# Editing a nanobody against a Flavobacterium plasmid stabilization protein

The surface that this nanobody covers on its target, a plasmid stabilization protein from Flavobacterium, is mostly helical. One stretch is rich in acidic side chains, another carries lysines and isoleucines, and a strand contributes a tryptophan. All structures and outcomes described here are computed predictions that no experiment has verified.

Target sequence: MKYVVVWSAFSQEKLDEIFEYHKFKVSYKVAKQIITKLIKGANILETNPFAGPIELLLANRKEKYYYLVCGNYKVIYSVDSTNKQVKIADVFDTRQNPTKMGK

Starting nanobody: QVQLVESGGGLVQAGGTLKLSCAASGSDSDFIRMAWYRQAPGKQRELVASILLFALPEYADSVKGRFTISKDNAENTLYLRMNSLKPEDTAVYYCKATERSRGKRIDYWGQGTQVTVSS

The predicted pose of the binder on its target:
Amino acid sequence: MKYVVVWSAFSQEKLDEIFEYHKFKVSYKVAKQIITKLIKGANILETNPFAGPIELLLANRKEKYYYLVCGNYKVIYSVDSTNKQVKIADVFDTRQNPTKMGK
Amino acid sequence: QVQLVESGGGLVQAGGTLKLSCAASGSDSDFIRMAWYRQAPGKQRELVASILLFALPEYADSVKGRFTISKDNAENTLYLRMNSLKPEDTAVYYCKATERSRGKRIDYWGQGTQVTVSS
Repeated sequence: MKYVVVWSAFSQEKLDEIFEYHKFKVSYKVAKQIITKLIKGANILETNPFAGPIELLLANRKEKYYYLVCGNYKVIYSVDSTNKQVKIADVFDTRQNPTKMGK
Repeated sequence: QVQLVESGGGLVQAGGTLKLSCAASGSDSDFIRMAWYRQAPGKQRELVASILLFALPEYADSVKGRFTISKDNAENTLYLRMNSLKPEDTAVYYCKATERSRGKRIDYWGQGTQVTVSS
């Protein structure tokens, strides 16, 4: 049984920002590798949507959020069991202030 | 000098199939977002399909289930496979690639390839 991983518009913009940052800071090759790892890392959720722990900083939200860690980044997601979707909500650098996390 | 060159258009009967190609050249051609747009006479240019990075396709409702976008990273070529073509798919099809640098977004467009679907 497989879930479909869906990247929100906000999470896609975060991928664009992460790509641009590393392209400028290091190189196109490094930026591509980082983005590829993030996308591939999220693919485990197709078969194991509850692989990540609950995101406690968002515990007060109506929707329950989980996360995966991929390198220096956290991938924040929720699970829609009715539609068999994993919805990626945000991607952020774990070295930044976590109060900037989210929608 | 980024260049996008479309090919694969032509005349086809309704129900037929075409495969469009967009070859990207001229620098680091692995764009973060690539897309196909189309423009019929007298209408605005509209998004047909896009692919983020290499793996995240999105489609206009009018083409879902009939069209497939894909990218060959080794050949740096974007594809659009069009099945079950209808006369309303008749348009000039354009390849778009988007590069973002230092807060500036730069769009690149090809010259277009004509697709004509006869009834």

Residues are numbered sequentially along each chain, not by an antibody scheme. Each trial edits the template, the best design so far, and is compared with it.

## Trial 1: Arg100Leu

Arg100Leu, in the binder's CDR3 loop, is predicted to diminish binding. It trades a positive charge for a hydrocarbon, but neither design can be placed reliably on the target, so contacts offer no explanation. The starting design remains the template.

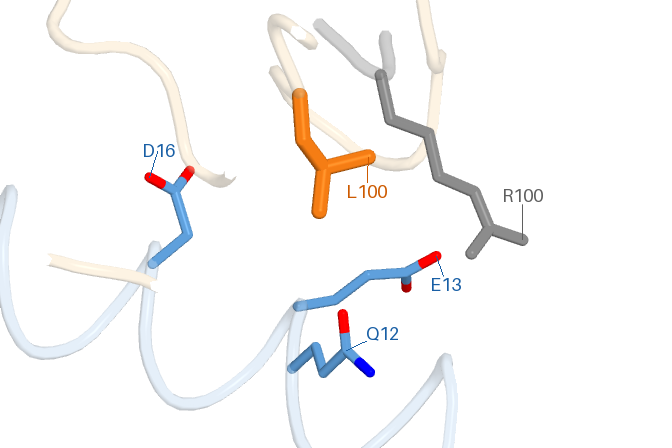
Arg100Leu near target Gln12, Glu13 and Asp16, with the old binder laid onto the new pose, the old side chain gray, the new one orange and target residues blue. The close-ups each come from a single predicted structure, whose polar contacts are dashed; the text goes by what most predictions agree on, which may be fewer bonds.

## Trial 2: Leu53Gln

Leu53Gln, in CDR2, also diminishes predicted binding and is dropped. A polar amide may serve less well here than a hydrophobic group, although the placement of both designs is uncertain.

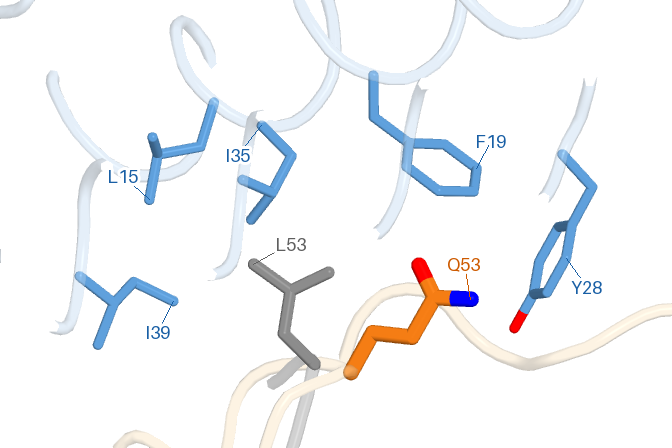
Leu53Gln with target Leu15, Phe19, Tyr28, Ile35 and Ile39.

## Trial 3: Ile32Val

With Ile32Val in CDR1, predicted binding stays about the same. The smaller valine rests against target Asp16, whereas the isoleucine had no dependable placement. This brings no clear advantage, and the template stands.

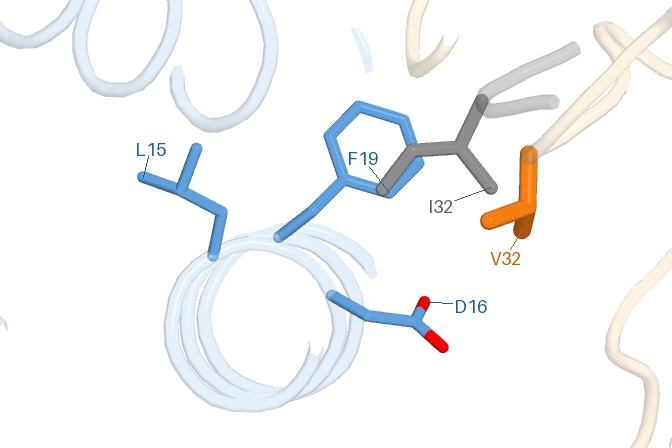
Ile32Val with target Leu15, Asp16 and Phe19.

## Trial 4: Asp28Lys

Asp28Lys reverses a charge in CDR1 and leaves predicted binding essentially unchanged. Neither version settles into a clear orientation on the target, and the edit is not kept.

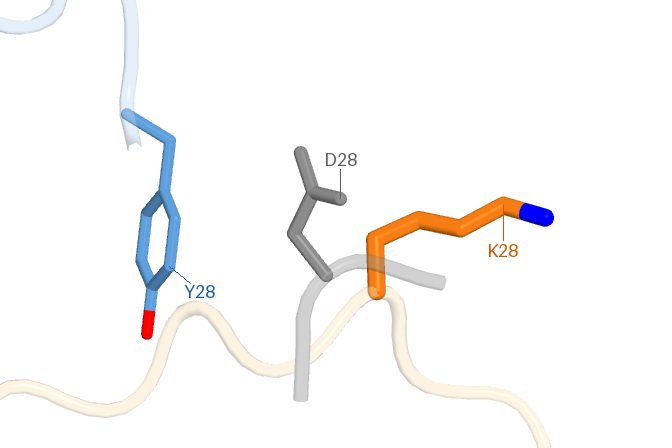
Asp28Lys with target Tyr28.

## Trial 5: Ile32Phe and Phe54Gly

Together, Ile32Phe in CDR1 and Phe54Gly in CDR2 are predicted to boost binding. The binder now takes a defined position, with its Phe32 against target Leu15, Asp16 and Phe19, while its Gly54 makes no lasting contact. The new ring may cover this largely hydrophobic patch better, and removing the old ring may ease the fit, but this trial cannot separate the effects. Both edits enter the template.

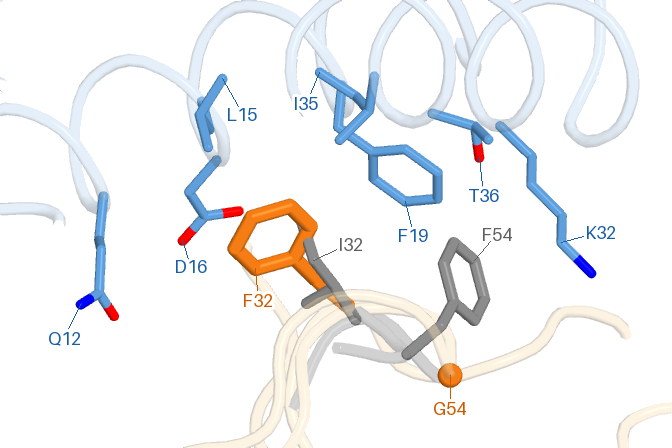
Ile32Phe and Phe54Gly with target residues including Leu15, Asp16, Phe19 and Ile35.

## Trial 6: Ser101Ile

Ser101Ile, in CDR3, boosts predicted binding and is carried forward. The small polar serine and the larger hydrophobic isoleucine each only graze target Glu20, so the contacts do not account for the gain.

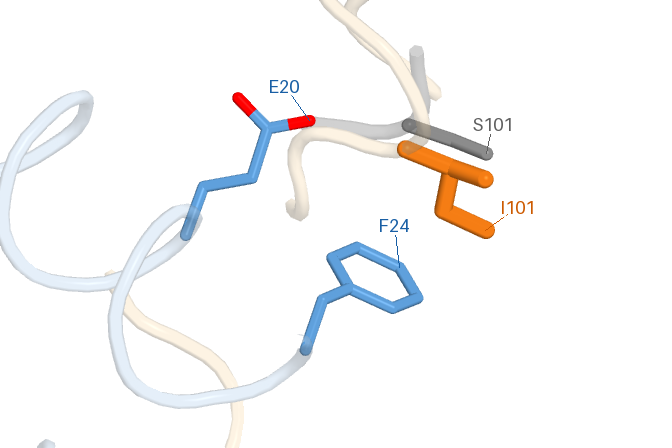
Ser101Ile with target Glu20 and Phe24.

## Trial 7: Leu52Ile

The CDR2 edit Leu52Ile is expected to boost binding and joins the template. Both isomers lie against target Gln12, and binder Arg105 loses its salt bridge to target Asp16. Branching nearer the backbone may suit this position, but the contacts show no reason for the improvement.

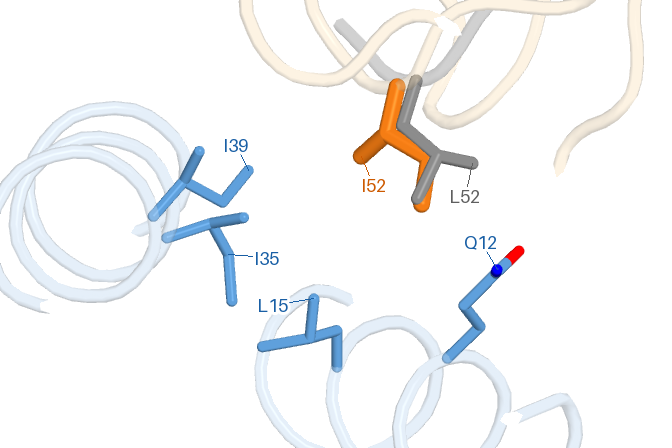
Leu52Ile with target Gln12, Leu15, Ile35 and Ile39.

## Trial 8: Leu56Ser and Gly103Tyr

Combining Leu56Ser in CDR2 with Gly103Tyr in CDR3 is predicted to diminish binding sharply. In the template, binder Leu56 nestles against target Trp7 and Ile39, and binder Gly103 makes a backbone hydrogen bond to target Glu20. The edited binder has no reliable placement. Serine may give up hydrophobic packing, tyrosine may crowd the loop, or both. Neither is kept.

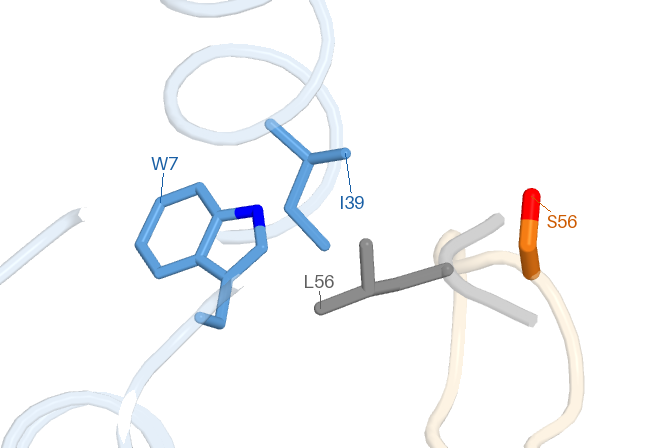
Leu56Ser with target Trp7 and Ile39.

## Trial 9: Leu56Phe

Leu56Phe diminishes predicted binding. The ring retains target Ile39 but exchanges Trp7 for Thr36 and Lys40. Elsewhere, binder Ser29, Asp30 and Ile52 lose their contacts with target Tyr28, Lys32 and Gln12, respectively. Such scattered losses suggest that the extra bulk shifts the whole binder. Leucine stays.

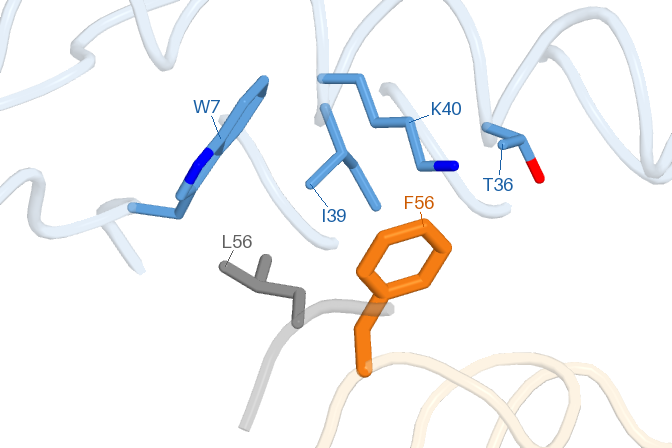
Leu56Phe with target Trp7, Thr36, Ile39 and Lys40.

## Trial 10: Asp30Asn and Ala55Val

Asp30Asn in CDR1 and Ala55Val in CDR2 are jointly predicted to boost binding, and the pair is adopted. Binder Asn30 still leans on target Tyr28, but lacks the aspartate's hydrogen bond to it and salt bridge to target Lys32. Binder Val55 meets target Ile39, as alanine did, and binder Arg105 regains its salt bridge to target Asp16. Valine's larger hydrophobic surface and the restored charge pair may outweigh the losses, though neither edit can be credited alone.

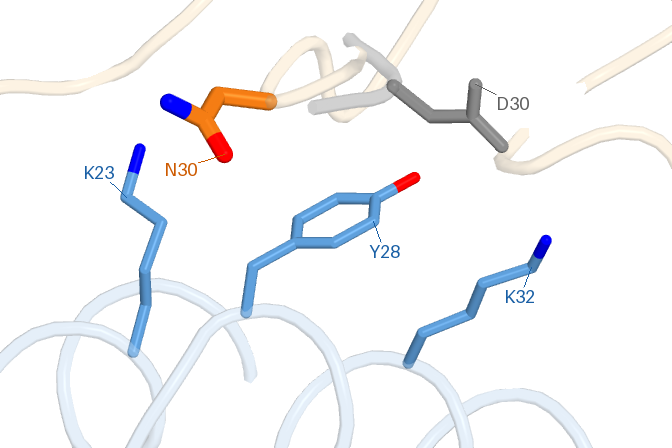
Asp30Asn with target Lys23, Tyr28 and Lys32.

## Trial 11: Arg33Lys and Arg105Lys

Arg33Lys in CDR1 and Arg105Lys in CDR3 make little difference to predicted binding. Binder Lys33 preserves the hydrogen bond to target Gln12, while binder Lys105 keeps the salt bridge to target Glu13 but not to Asp16. Retaining the positive charges appears sufficient. The template is unchanged.

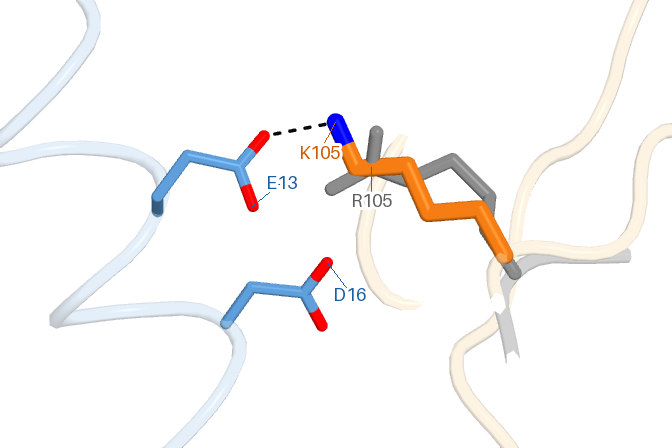
Arg105Lys with target Glu13 and Asp16.

## Trial 12: Arg105Lys and Asp107Glu

When Arg105Lys is paired with Asp107Glu, also in CDR3, predicted binding holds roughly level. Lysine again keeps target Glu13 and lets go of Asp16, and neither acid at binder position 107 engages the target steadily. Binder Val55 parts from target Ile39, and binder Arg100 loses its salt bridge to target Glu20, apparently at little net cost. The edits are set aside.

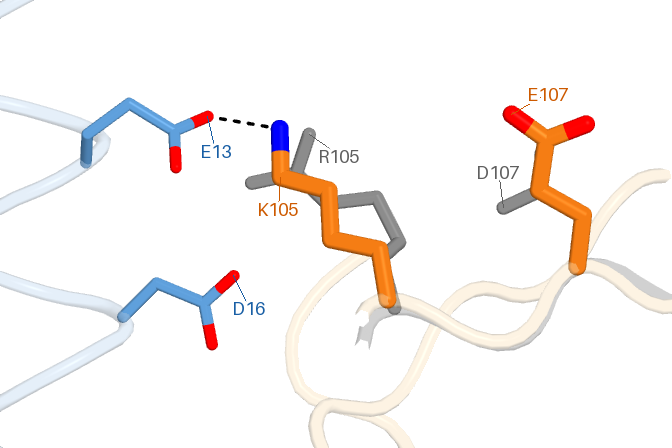
Arg105Lys and Asp107Glu with target Glu13 and Asp16.

## Trial 13: Arg100Asp

Arg100Asp is predicted to diminish binding greatly. The arginine forms salt bridges with target Glu13, Asp16 and Glu20. Aspartate still touches Glu20 but brings a negative charge close to Asp16, and the backbone hydrogen bonds from binder Arg102 and Gly103 to target Glu20 disappear. Replacing attraction with repulsion probably loosens CDR3 from the acidic helix. The template keeps arginine.

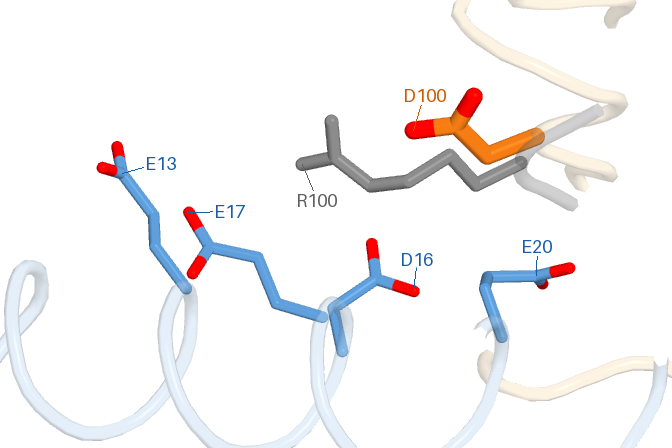
Arg100Asp with target Glu13, Asp16, Glu17 and Glu20.

## Trial 14: Phe32Ile

Phe32Ile, a return to the starting residue, strongly diminishes predicted binding and is rejected. Isoleucine reaches target Phe19 but no longer Leu15 or Asp16. The interface rearranges: binder Ile52 moves from target Gln12 to Ile39, target Asp16 gains a salt bridge with binder Arg33 and loses that with Arg100, and binder Asn30 gains a backbone hydrogen bond to target Lys23. The new contacts evidently do not compensate. Because binder Gly54 is still present, this trial isolates the value of the phenylalanine introduced in trial 5.

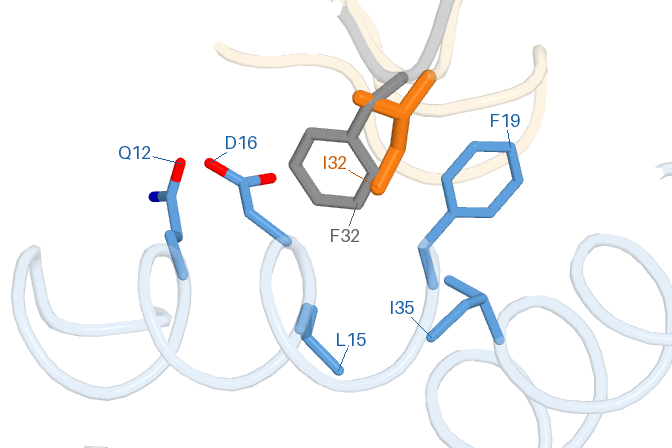
Phe32Ile with target Gln12, Leu15, Asp16, Phe19 and Ile35.

## Trial 15: Ile52Val and Arg102Tyr

Ile52Val in CDR2 and Arg102Tyr in CDR3 leave modelled binding much as it was. Valine only brushes target Gln12 and Ile39, where isoleucine sat against Gln12. Binder Tyr102 keeps the hydrogen bond to target Glu20, plausibly because a backbone bond needs no particular side chain. The template stays as it is.

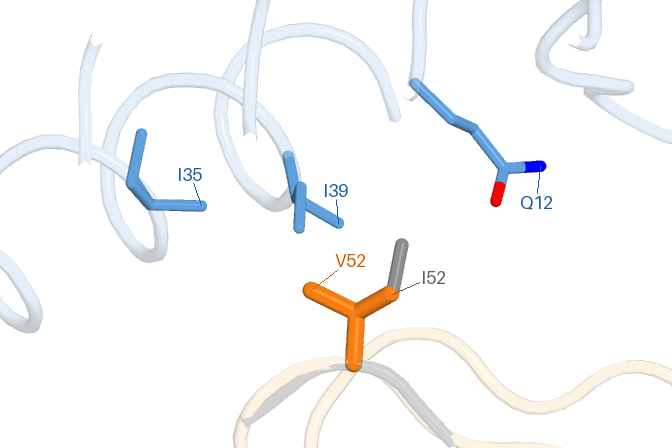
Ile52Val with target Gln12, Ile35 and Ile39.

## Trial 16: Arg105Trp

Arg105Trp is expected to diminish binding severely and is discarded. Tryptophan lies against target Asp16 but cannot replace the salt bridges to Glu13 and Asp16. Target Glu20 also loses its salt bridge with binder Arg100 and its backbone hydrogen bond with binder Gly103. Since lysine is tolerated here, the likely cause is lost charge, perhaps compounded by bulk.

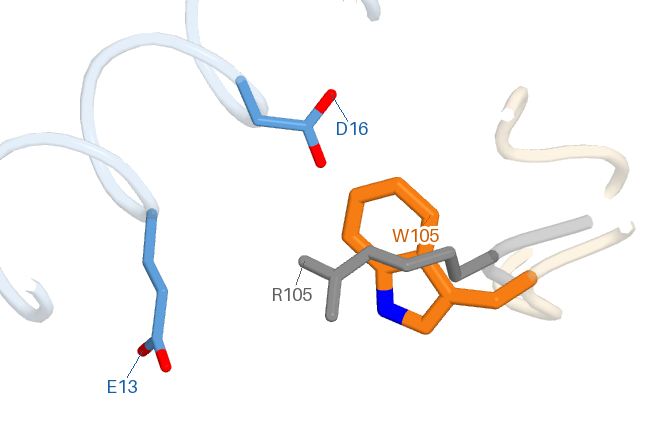
Arg105Trp with target Glu13 and Asp16.

## Trial 17: Phe32Arg and Glu58His

Phe32Arg, combined with Glu58His in CDR2, greatly diminishes predicted binding. In the template, binder Phe32 covers target Leu15, Asp16 and Phe19, and binder Glu58 hydrogen bonds to target Gln12. The variant cannot be positioned with confidence. Losing the ring could suffice, given trial 14, but histidine may contribute. Both edits are dropped.

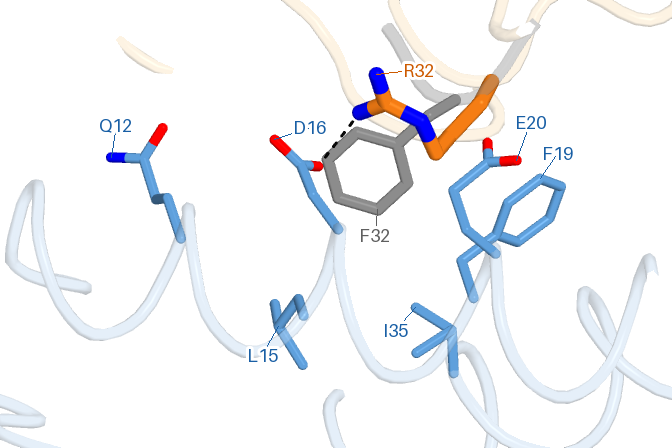
Phe32Arg with target residues including Leu15, Asp16 and Phe19.

## Trial 18: Phe32Ile and Glu99Tyr

Phe32Ile with Glu99Tyr in CDR3 is predicted to diminish binding steeply. The edits remove the ring that covers target Leu15, Asp16 and Phe19 and the acid that pairs with target Lys23, and no clear binding orientation remains. Phe32Ile is already very costly alone, so tyrosine's own effect is uncertain. The template is retained.

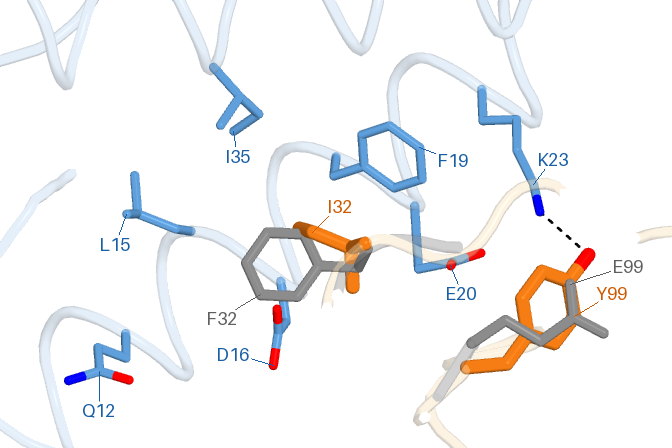
Phe32Ile and Glu99Tyr with target residues including Leu15, Asp16, Phe19 and Lys23.

## The resulting design

The best design is the template from trial 10, carrying Asp30Asn, Ile32Phe, Leu52Ile, Phe54Gly, Ala55Val and Ser101Ile. It is predicted to bind far better than the start, with a confidently modelled interface.

Final nanobody: QVQLVESGGGLVQAGGTLKLSCAASGSDSNFFRMAWYRQAPGKQRELVASIILGVLPEYADSVKGRFTISKDNAENTLYLRMNSLKPEDTAVYYCKATERIRGKRIDYWGQGTQVTVSS

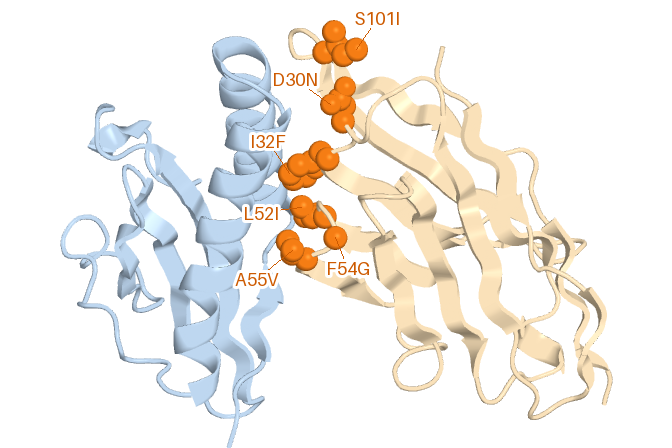
The whole final complex, with the target pale blue, the binder pale orange and side chains that differ from the start as orange spheres.

## What this target wants from a binder

The predictions favor positive charge in CDR3, facing target Glu13, Asp16 and Glu20. Binder position 100 favors arginine, and position 105 accepts arginine or lysine. The backbone at binder positions 102 and 103 adds hydrogen bonds to target Glu20.

They also favor well-fitted hydrophobic side chains: phenylalanine at binder position 32 against target Leu15 and Phe19, and leucine at position 56 against target Trp7 and Ile39. Binder Leu53 extends this packing to target Phe19, Lys32 and Ile35, supported by binder Ile52 and Val55. Binder Arg33 and Glu58 hydrogen bond to target Gln12, and binder Glu99 pairs with target Lys23, although none of these polar residues is tested alone.

In the binder, the predictions argue against an acid or leucine at 100, tryptophan at 105, loss of the ring at 32, and glutamine at 53 or phenylalanine at 56.